Designing a small helical binder for a hemerythrin-like protein

A phenylalanine, flanked in sequence by two acidic residues, presents its ring from one helix of the target, a hemerythrin-like domain-containing protein from Planctomycetaceae. The binder is a 79-residue miniprotein with three helices. All structures here, and all judgements that binding rises, falls or holds, come from computation rather than measurement.

Target sequence: MISVNPKLTINAAFLQEIKDDNLRLYGLLDHLRACWLVNSPDVFRPEWFSRLISDLRDQIAMHFALENAFGYFEKPVSSDPLLSAEAQRLHAQHEELYLQICSIAEQAEEMLYPHMDEEAYTRQVDLFRDFYRAFQEHESAEFDLMVRVCSEQQKQQRPLISTDQ

Starting binder: DDDSSSSSREARSYLIFLLLFWRKALRRMAELGIDIDEETEEIDEAVEEVVEQAENGEDISLDEIEDVIDRVVELEKNA

The predicted pose of the binder on its target:
Amino acid sequence: MISVNPKLTINAAFLQEIKDDNLRLYGLLDHLRACWLVNSPDVFRPEWFSRLISDLRDQIAMHFALENAFGYFEKPVSSDPLLSAEAQRLHAQHEELYLQICSIAEQAEEMLYPHMDEEAYTRQVDLFRDFYRAFQEHESAEFDLMVRVCSEQQKQQRPLISTDQ
Amino acid sequence: DDDSSSSSREARSYLIFLLLFWRKALRRMAELGIDIDEETEEIDEAVEEVVEQAENGEDISLDEIEDVIDRVVELEKNA
């Protein structure tokens, strides 16, 4: 498990872990999105939904921990106040999104007792759809920020990291 | 060297930044229906070269990764 480290070493195993994090995250999101297409709760397995939501909550925590551990845009945006402000806004959304999925995970466990009714299931699907949309918007905005950061690097003609030889 | 230099620490941080956001680019391109399999292979090869440079105590270069990212950004803009 990758957590906050005081010093990062570039190696193939660590880079593979970053790749695996994204595959696990988007696989869970895709599986849960498919639950919108499932018929009534009497056919659907609410225990599987609750388990997938719990797994997603944990994967979201790891995903944000990786992003937070590496300075979350700090150096690439430091020279542009508008980029820095956007990075700070997106960084603040990490806690908001995490609390949102934690709430859904708690409610999904509660719906298993005594019996999940159709109204309770519909509420959980709606809550997850709201989370999914918010998370996708967050990820898309991070991509858009990357685009703006890359444009700034081009204007400087040198990569930020090739400063000293 | 990567243990003692702030520029080496900055290079590692920026590489991680680029890789974290490369995966977001994959998602964006899939939503747009744009095939970037070739660019993905180029990124994987460039990362392997950066890992070798770092393991050998050499200065790392992110130029190839940035070039691929620039092409993907251009594809997204033209979609």

That phenylalanine is the target's F143, and the binder's first helix makes most of the starting contacts. Each trial mutates the baseline, the best binder so far. Mutated residues always belong to the binder.

Is the complex predicted to be favoured or disfavoured by R12A and A25E, where first-helix R12 rests on target L8 and A25 on target F143? Strongly disfavoured, with no reliable binding arrangement. Alanine offers little to pack with, and glutamate may clash beside the ring and its acidic neighbours.

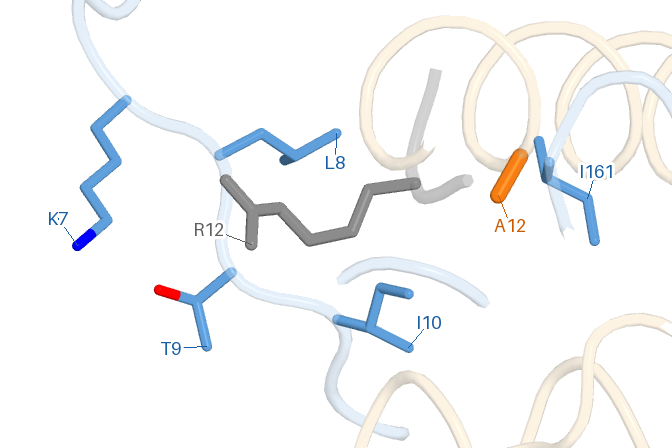
R12A overlaid on the earlier pose near target L8 and I10, with the old side chain gray, the new one orange and target residues blue. Only one of the repeated predictions is pictured each time, with dashes for its possible hydrogen bonds; the text goes by what most predictions agree on, which may be fewer bonds.

Is the binder expected to hold less or more avidly with D2T, M29Q and D44W? Loop residue D2 grazes target K7, first-helix M29 has no stable partner, and second-helix D44 pairs with target K19. Far less avidly, the prediction says, and its placement becomes uncertain. Losing the salt bridge may contribute.

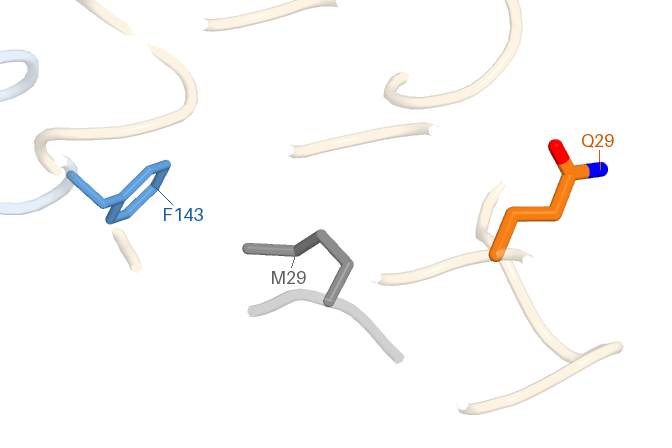
M29Q overlaid on the earlier pose near target F143.

Is a gain in binding predicted for R9E and L20F, where R9 has no lasting contact and L20, midway along the first helix, meets target I18 and E67? Yes, and this becomes the baseline. The binder shifts, E9 stays free, and F20 adds target L66 and F73. The larger ring probably fills this mostly hydrophobic patch better, though it is not tested alone.

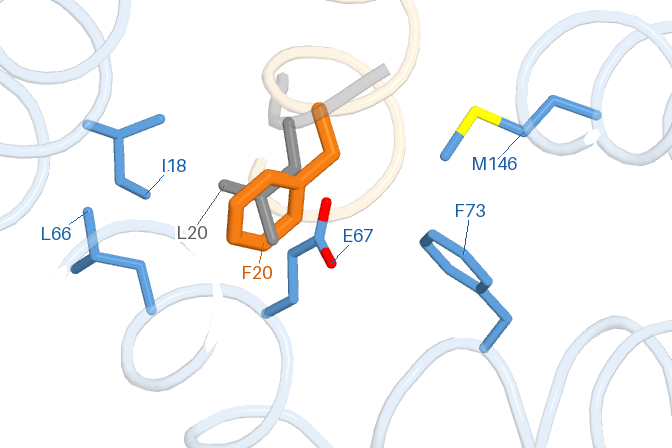
L20F with target I18, L66, E67 and F73.

Do S13D, R28Y and I69R favour the modelled complex? S13 and third-helix I69 lack steady partners, while first-helix R28 hydrogen-bonds to target S140, lies against F143 and pairs with D144. They disfavour it heavily, leaving no dependable pose. Tyrosine cannot keep the salt bridge, but the cause is unresolved.

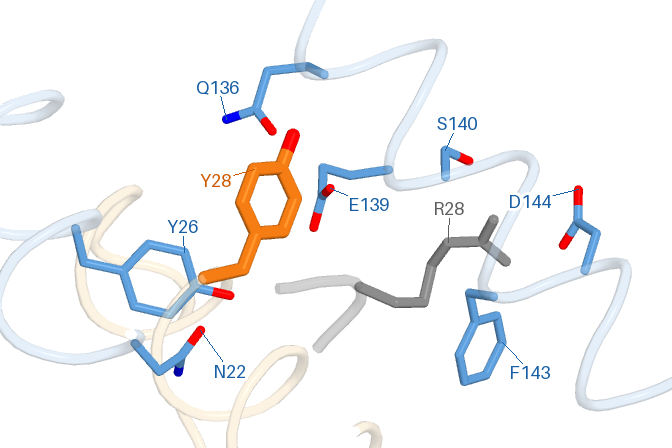
R28Y overlaid on the earlier pose near target S140, F143 and D144.

Is binding expected to be less or more avid with F17N and R27A? On the first helix, F17 nestles among target F73, P76, M146, V149 and C150, while R27 lies on target Y26 and hydrogen-bonds to Y132 and Q136. Much less avid, with no convincing placement. Small, polar asparagine likely suits the greasy pocket poorly, and alanine cannot make those hydrogen bonds.

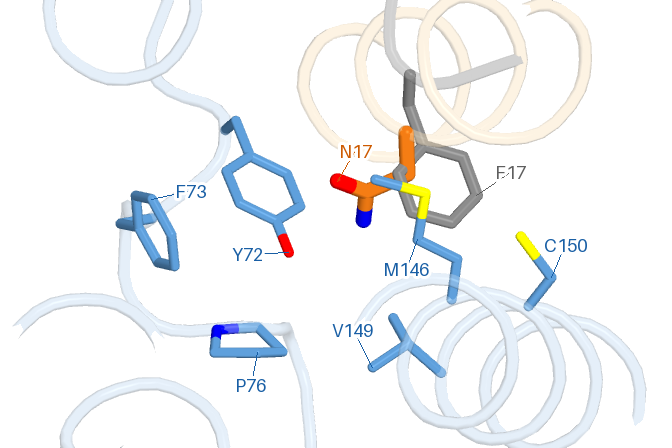
F17N with target F73, P76, M146, V149 and C150.

Would L26V and R27Y count as a predicted gain, given that L26 only brushes target N22 and R27 engages target Y26, Y132 and Q136? No, they are predicted to lose binding. In a shifted pose V26 has no steady partner, and Y27 keeps Y26 but neither hydrogen bond. Packing alone seems not to replace arginine's long polar reach.

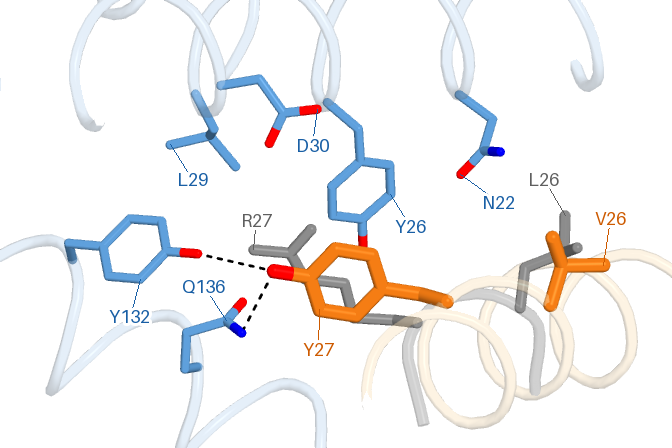
R27Y and L26V with target N22, Y26, Y132 and Q136.

Is association computed to be favoured by R23P, R27E and R28F? R23 pairs with target D21 and contacts N22 and H63, while R27 and R28 reach toward target Y132 and D144 respectively. It is greatly disfavoured, and no pose is trustworthy. Proline may disrupt the first helix, and three positive charges vanish opposite an acidic surface.

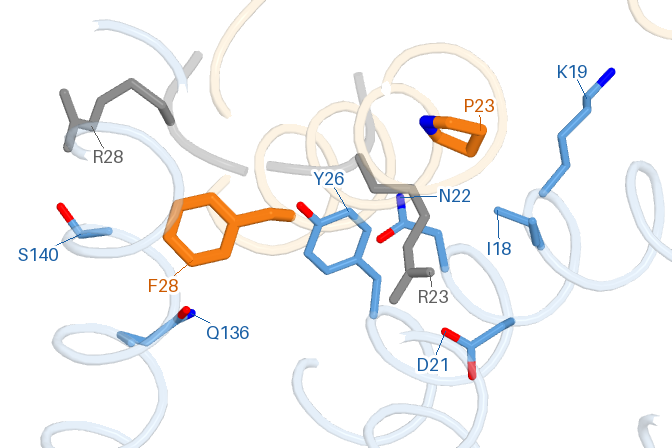
R28F and R23P overlaid on the earlier pose near target D21, N22 and S140.

How avidly is the variant with F20D, R27I and R28Y expected to bind, with F20 starting against target I18, L66, E67 and F73 and both arginines making polar contacts? Far less avidly in the model, which cannot settle on a placement. Aspartate would put a charge among hydrophobic residues and beside E67, a plausible penalty on top of the lost hydrogen bonds.

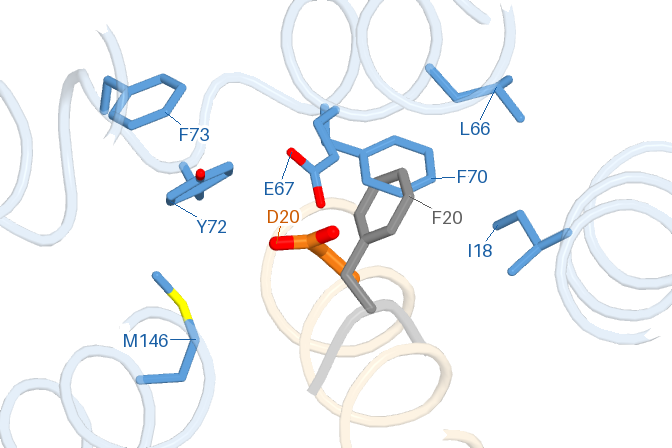
F20D with target I18, L66, E67 and F73.

Do R23Y, R28G and E55R make a predicted gain-of-binding variant? The arginines pair with target D21 and D144, and second-helix E55 grazes target A12. No, the loss is large and the arrangement uncertain. Two salt bridges are removed and glycine may loosen the helix, but these effects cannot be separated.

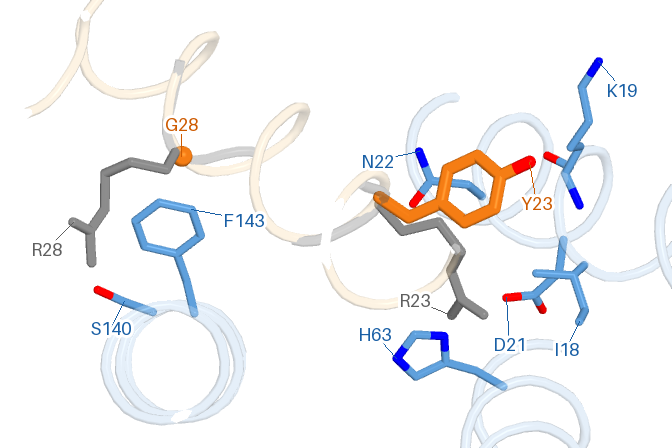
R23Y and R28G overlaid on the earlier pose near target D21, N22, S140 and F143.

Is the modelled complex favoured by D3S, I16V and F17V? Loop residue D3 is free, I16 contacts target I10, F14 and F70, and F17 occupies its hydrophobic pocket. It is strongly disfavoured. The binder moves, V16 only skims F14 and F70, and V17 retains just F73 and M146. The valines appear too small for these surfaces.

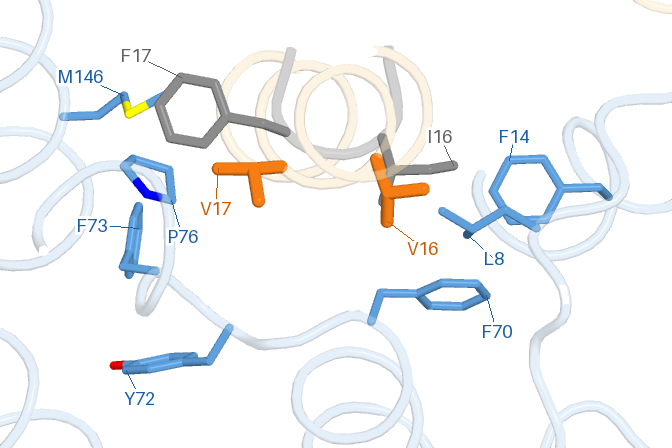
F17V and I16V with target F14, F70, F73 and M146.

Is the variant with F20K, R23N and R27V predicted to bind less or more avidly? F20 meets target I18 and L66, R23 pairs with target D21, and R27 engages target Y26 and Y132. Much less avidly, by prediction, with no credible pose. Lysine, like aspartate, brings charge to a largely nonpolar patch, and valine cannot supply the hydrogen bonds of R27.

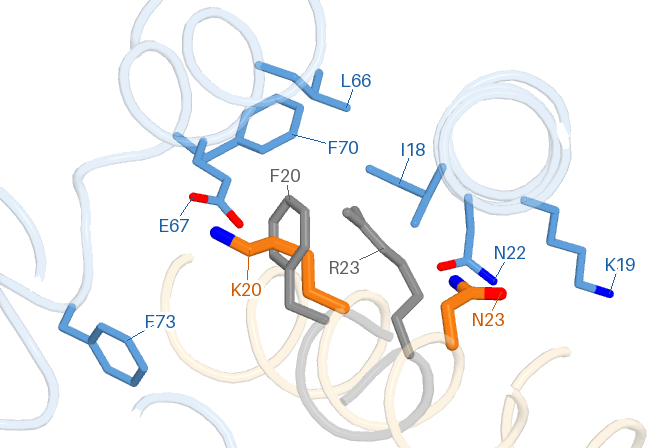
F20K and R23N with target I18, N22, L66 and E67.

Is a gain expected from D3H, I16L and F17I, at the free loop position and the two residues facing target F14 and M146? No, a loss, though milder than with the valines. The pose changes, and L16 preserves all three partners, but I17 misses target V149 and C150. This pocket probably wants phenylalanine's full size.

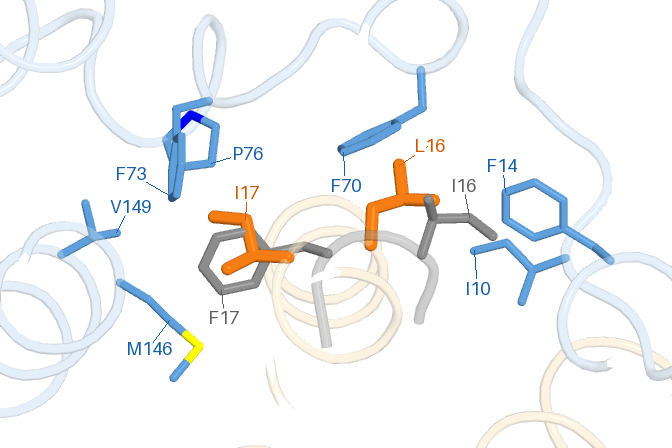
F17I and I16L with target F14, F70, F73, M146 and V149.

Do R23L, A25G and I69R favour or disfavour the computed complex? R23 contacts target D21, N22 and H63, A25 rests on target F143, and I69 has no regular partner. They favour it, and all three enter the baseline. L23 keeps N22, G25 only grazes F143, and R69 reaches target C150. As the binder shifts, its E31 pairs with target R33. The new seating may outweigh the lost polar contacts of R23, though no single mutation can take credit.

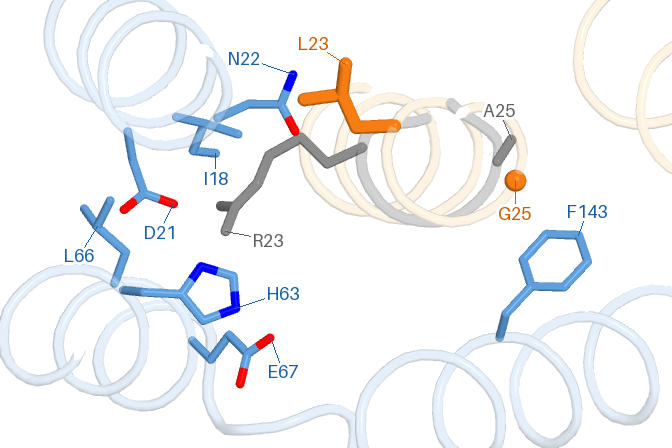
R23L and A25G with target D21, N22, H63 and F143.

Is binding predicted to be less or more avid with E31D, E55Q and D63Q? First-helix E31 contacts target R33, Y132 and Q136, E55 now meets target L15 and K19, and third-helix D63 is free. About equally avid, so the baseline stays. D31 hydrogen-bonds to target Q136, Q55 to target Q16, and the binder's R69 to target Q153. These bonds may offset the two lost salt bridges.

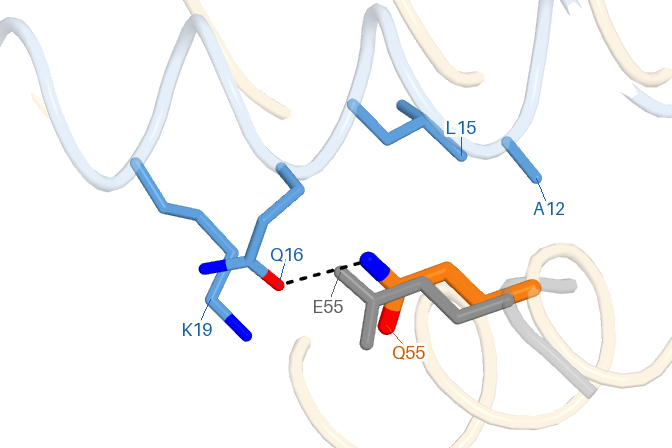
E55Q with target A12, L15, Q16 and K19.

Should S13D, R28Y and M29F be considered a predicted gain? S13 brushes target F70, R28 engages target S140, F143 and D144, and M29 has no steady partner. Yes, and they are carried forward. D13 skims target K75, Y28 lies against S140 and F143, and the binder's F29 and V72 also meet F143. Enclosing that ring plausibly repays the lost salt bridge. S13D and R28Y fared badly alongside I69R earlier, so their effect appears to depend on the surrounding residues.

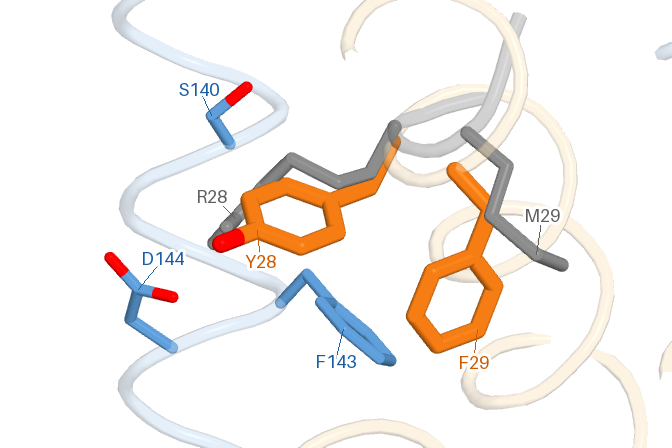
R28Y and M29F with target S140, F143 and D144.

Is the complex expected to be favoured by D3N, R12Y and D13V, where D3 is free, R12 now lies on target I10 and F14, and D13 grazes target K75? It is heavily disfavoured. Y12 keeps only I10, and V13 presses on K75. The binder shifts toward target I161, while its L15 and L19 leave target L15 and its F17 leaves target C150. The added contacts apparently fail to repay that hydrophobic packing.

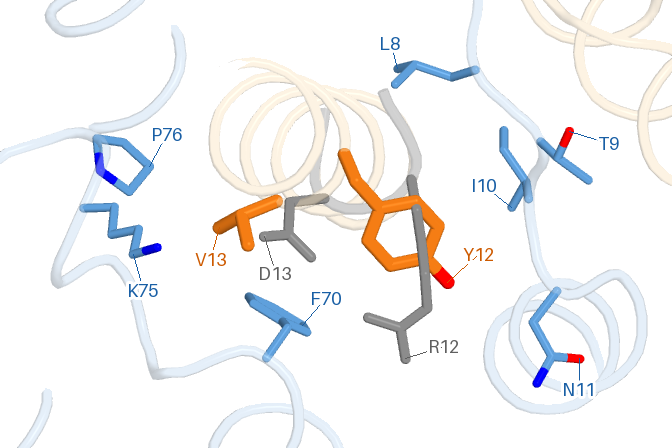
R12Y and D13V with target I10, F70 and K75.

Is the variant with V51W, A54D and E76L expected to bind less or more avidly? On the second helix, V51 meets target L15 and K19 and A54 brushes target I10, A12 and L15, while third-helix E76 lies on target F143 and V147, near the like-charged D144. Far less avidly, the model predicts. W51 meets target N11 instead, D54 has no stable contact, and L76 keeps its packing. Bulk and charge on the second helix may drive the accompanying shift, which takes the binder's F29 off F143.

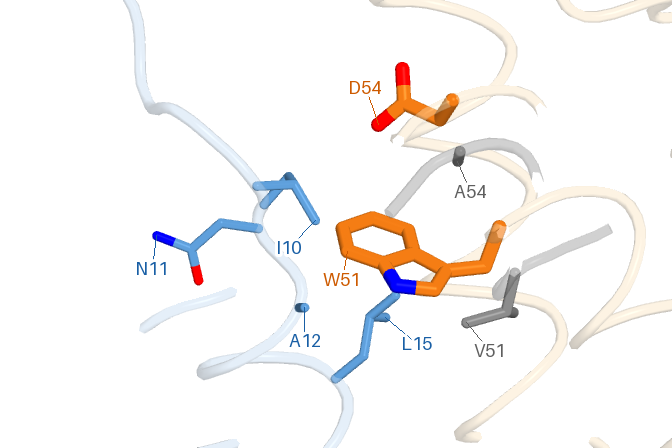
V51W and A54D near target I10, N11, A12 and L15, with the old binder overlaid on the new pose.

The best design overall carries R9E, S13D, L20F, R23L, A25G, R28Y, M29F and I69R. It is predicted to bind far better than the start, with a confidently modelled interface.

Final binder: DDDSSSSSEEARDYLIFLLFFWLKGLRYFAELGIDIDEETEEIDEAVEEVVEQAENGEDISLDEIEDVRDRVVELEKNA

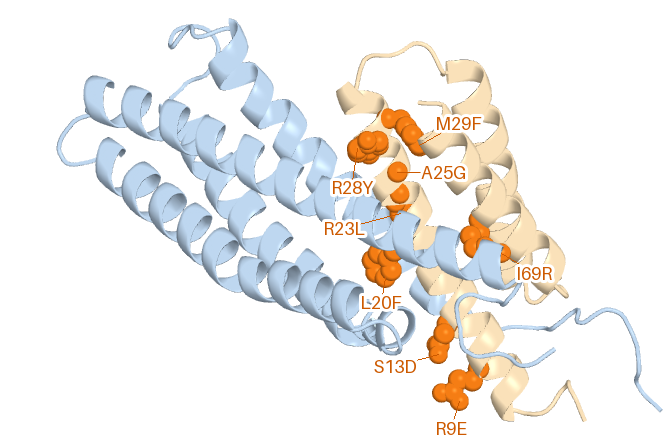
The final complex, with the target pale blue, the binder pale orange and side chains that differ from the start as orange spheres.

The predictions favour a large hydrophobic face on the binder's first helix: isoleucine at 16 against target F14 and F70, phenylalanine at 17 against target M146 and C150, and phenylalanine at 20 against target I18 and L66. They also favour surrounding target F143 with the binder's F21, Y28, F29 and V72, with a small residue at 25.

Long charged side chains complement this packing. The binder's K24, never varied, pairs with target E67, E139 and E142, and its R27 reaches target D30 and Y132. Every variant replacing R27 fares worse, whereas the arginines at 23 and 28 can be exchanged in the right company.

Because mutations come in groups, the cautions are inferences. The predictions argue against shrinking 17, charging 20 or 25, replacing R12, putting proline in the first helix, and adding bulk at 51 together with charge at 54.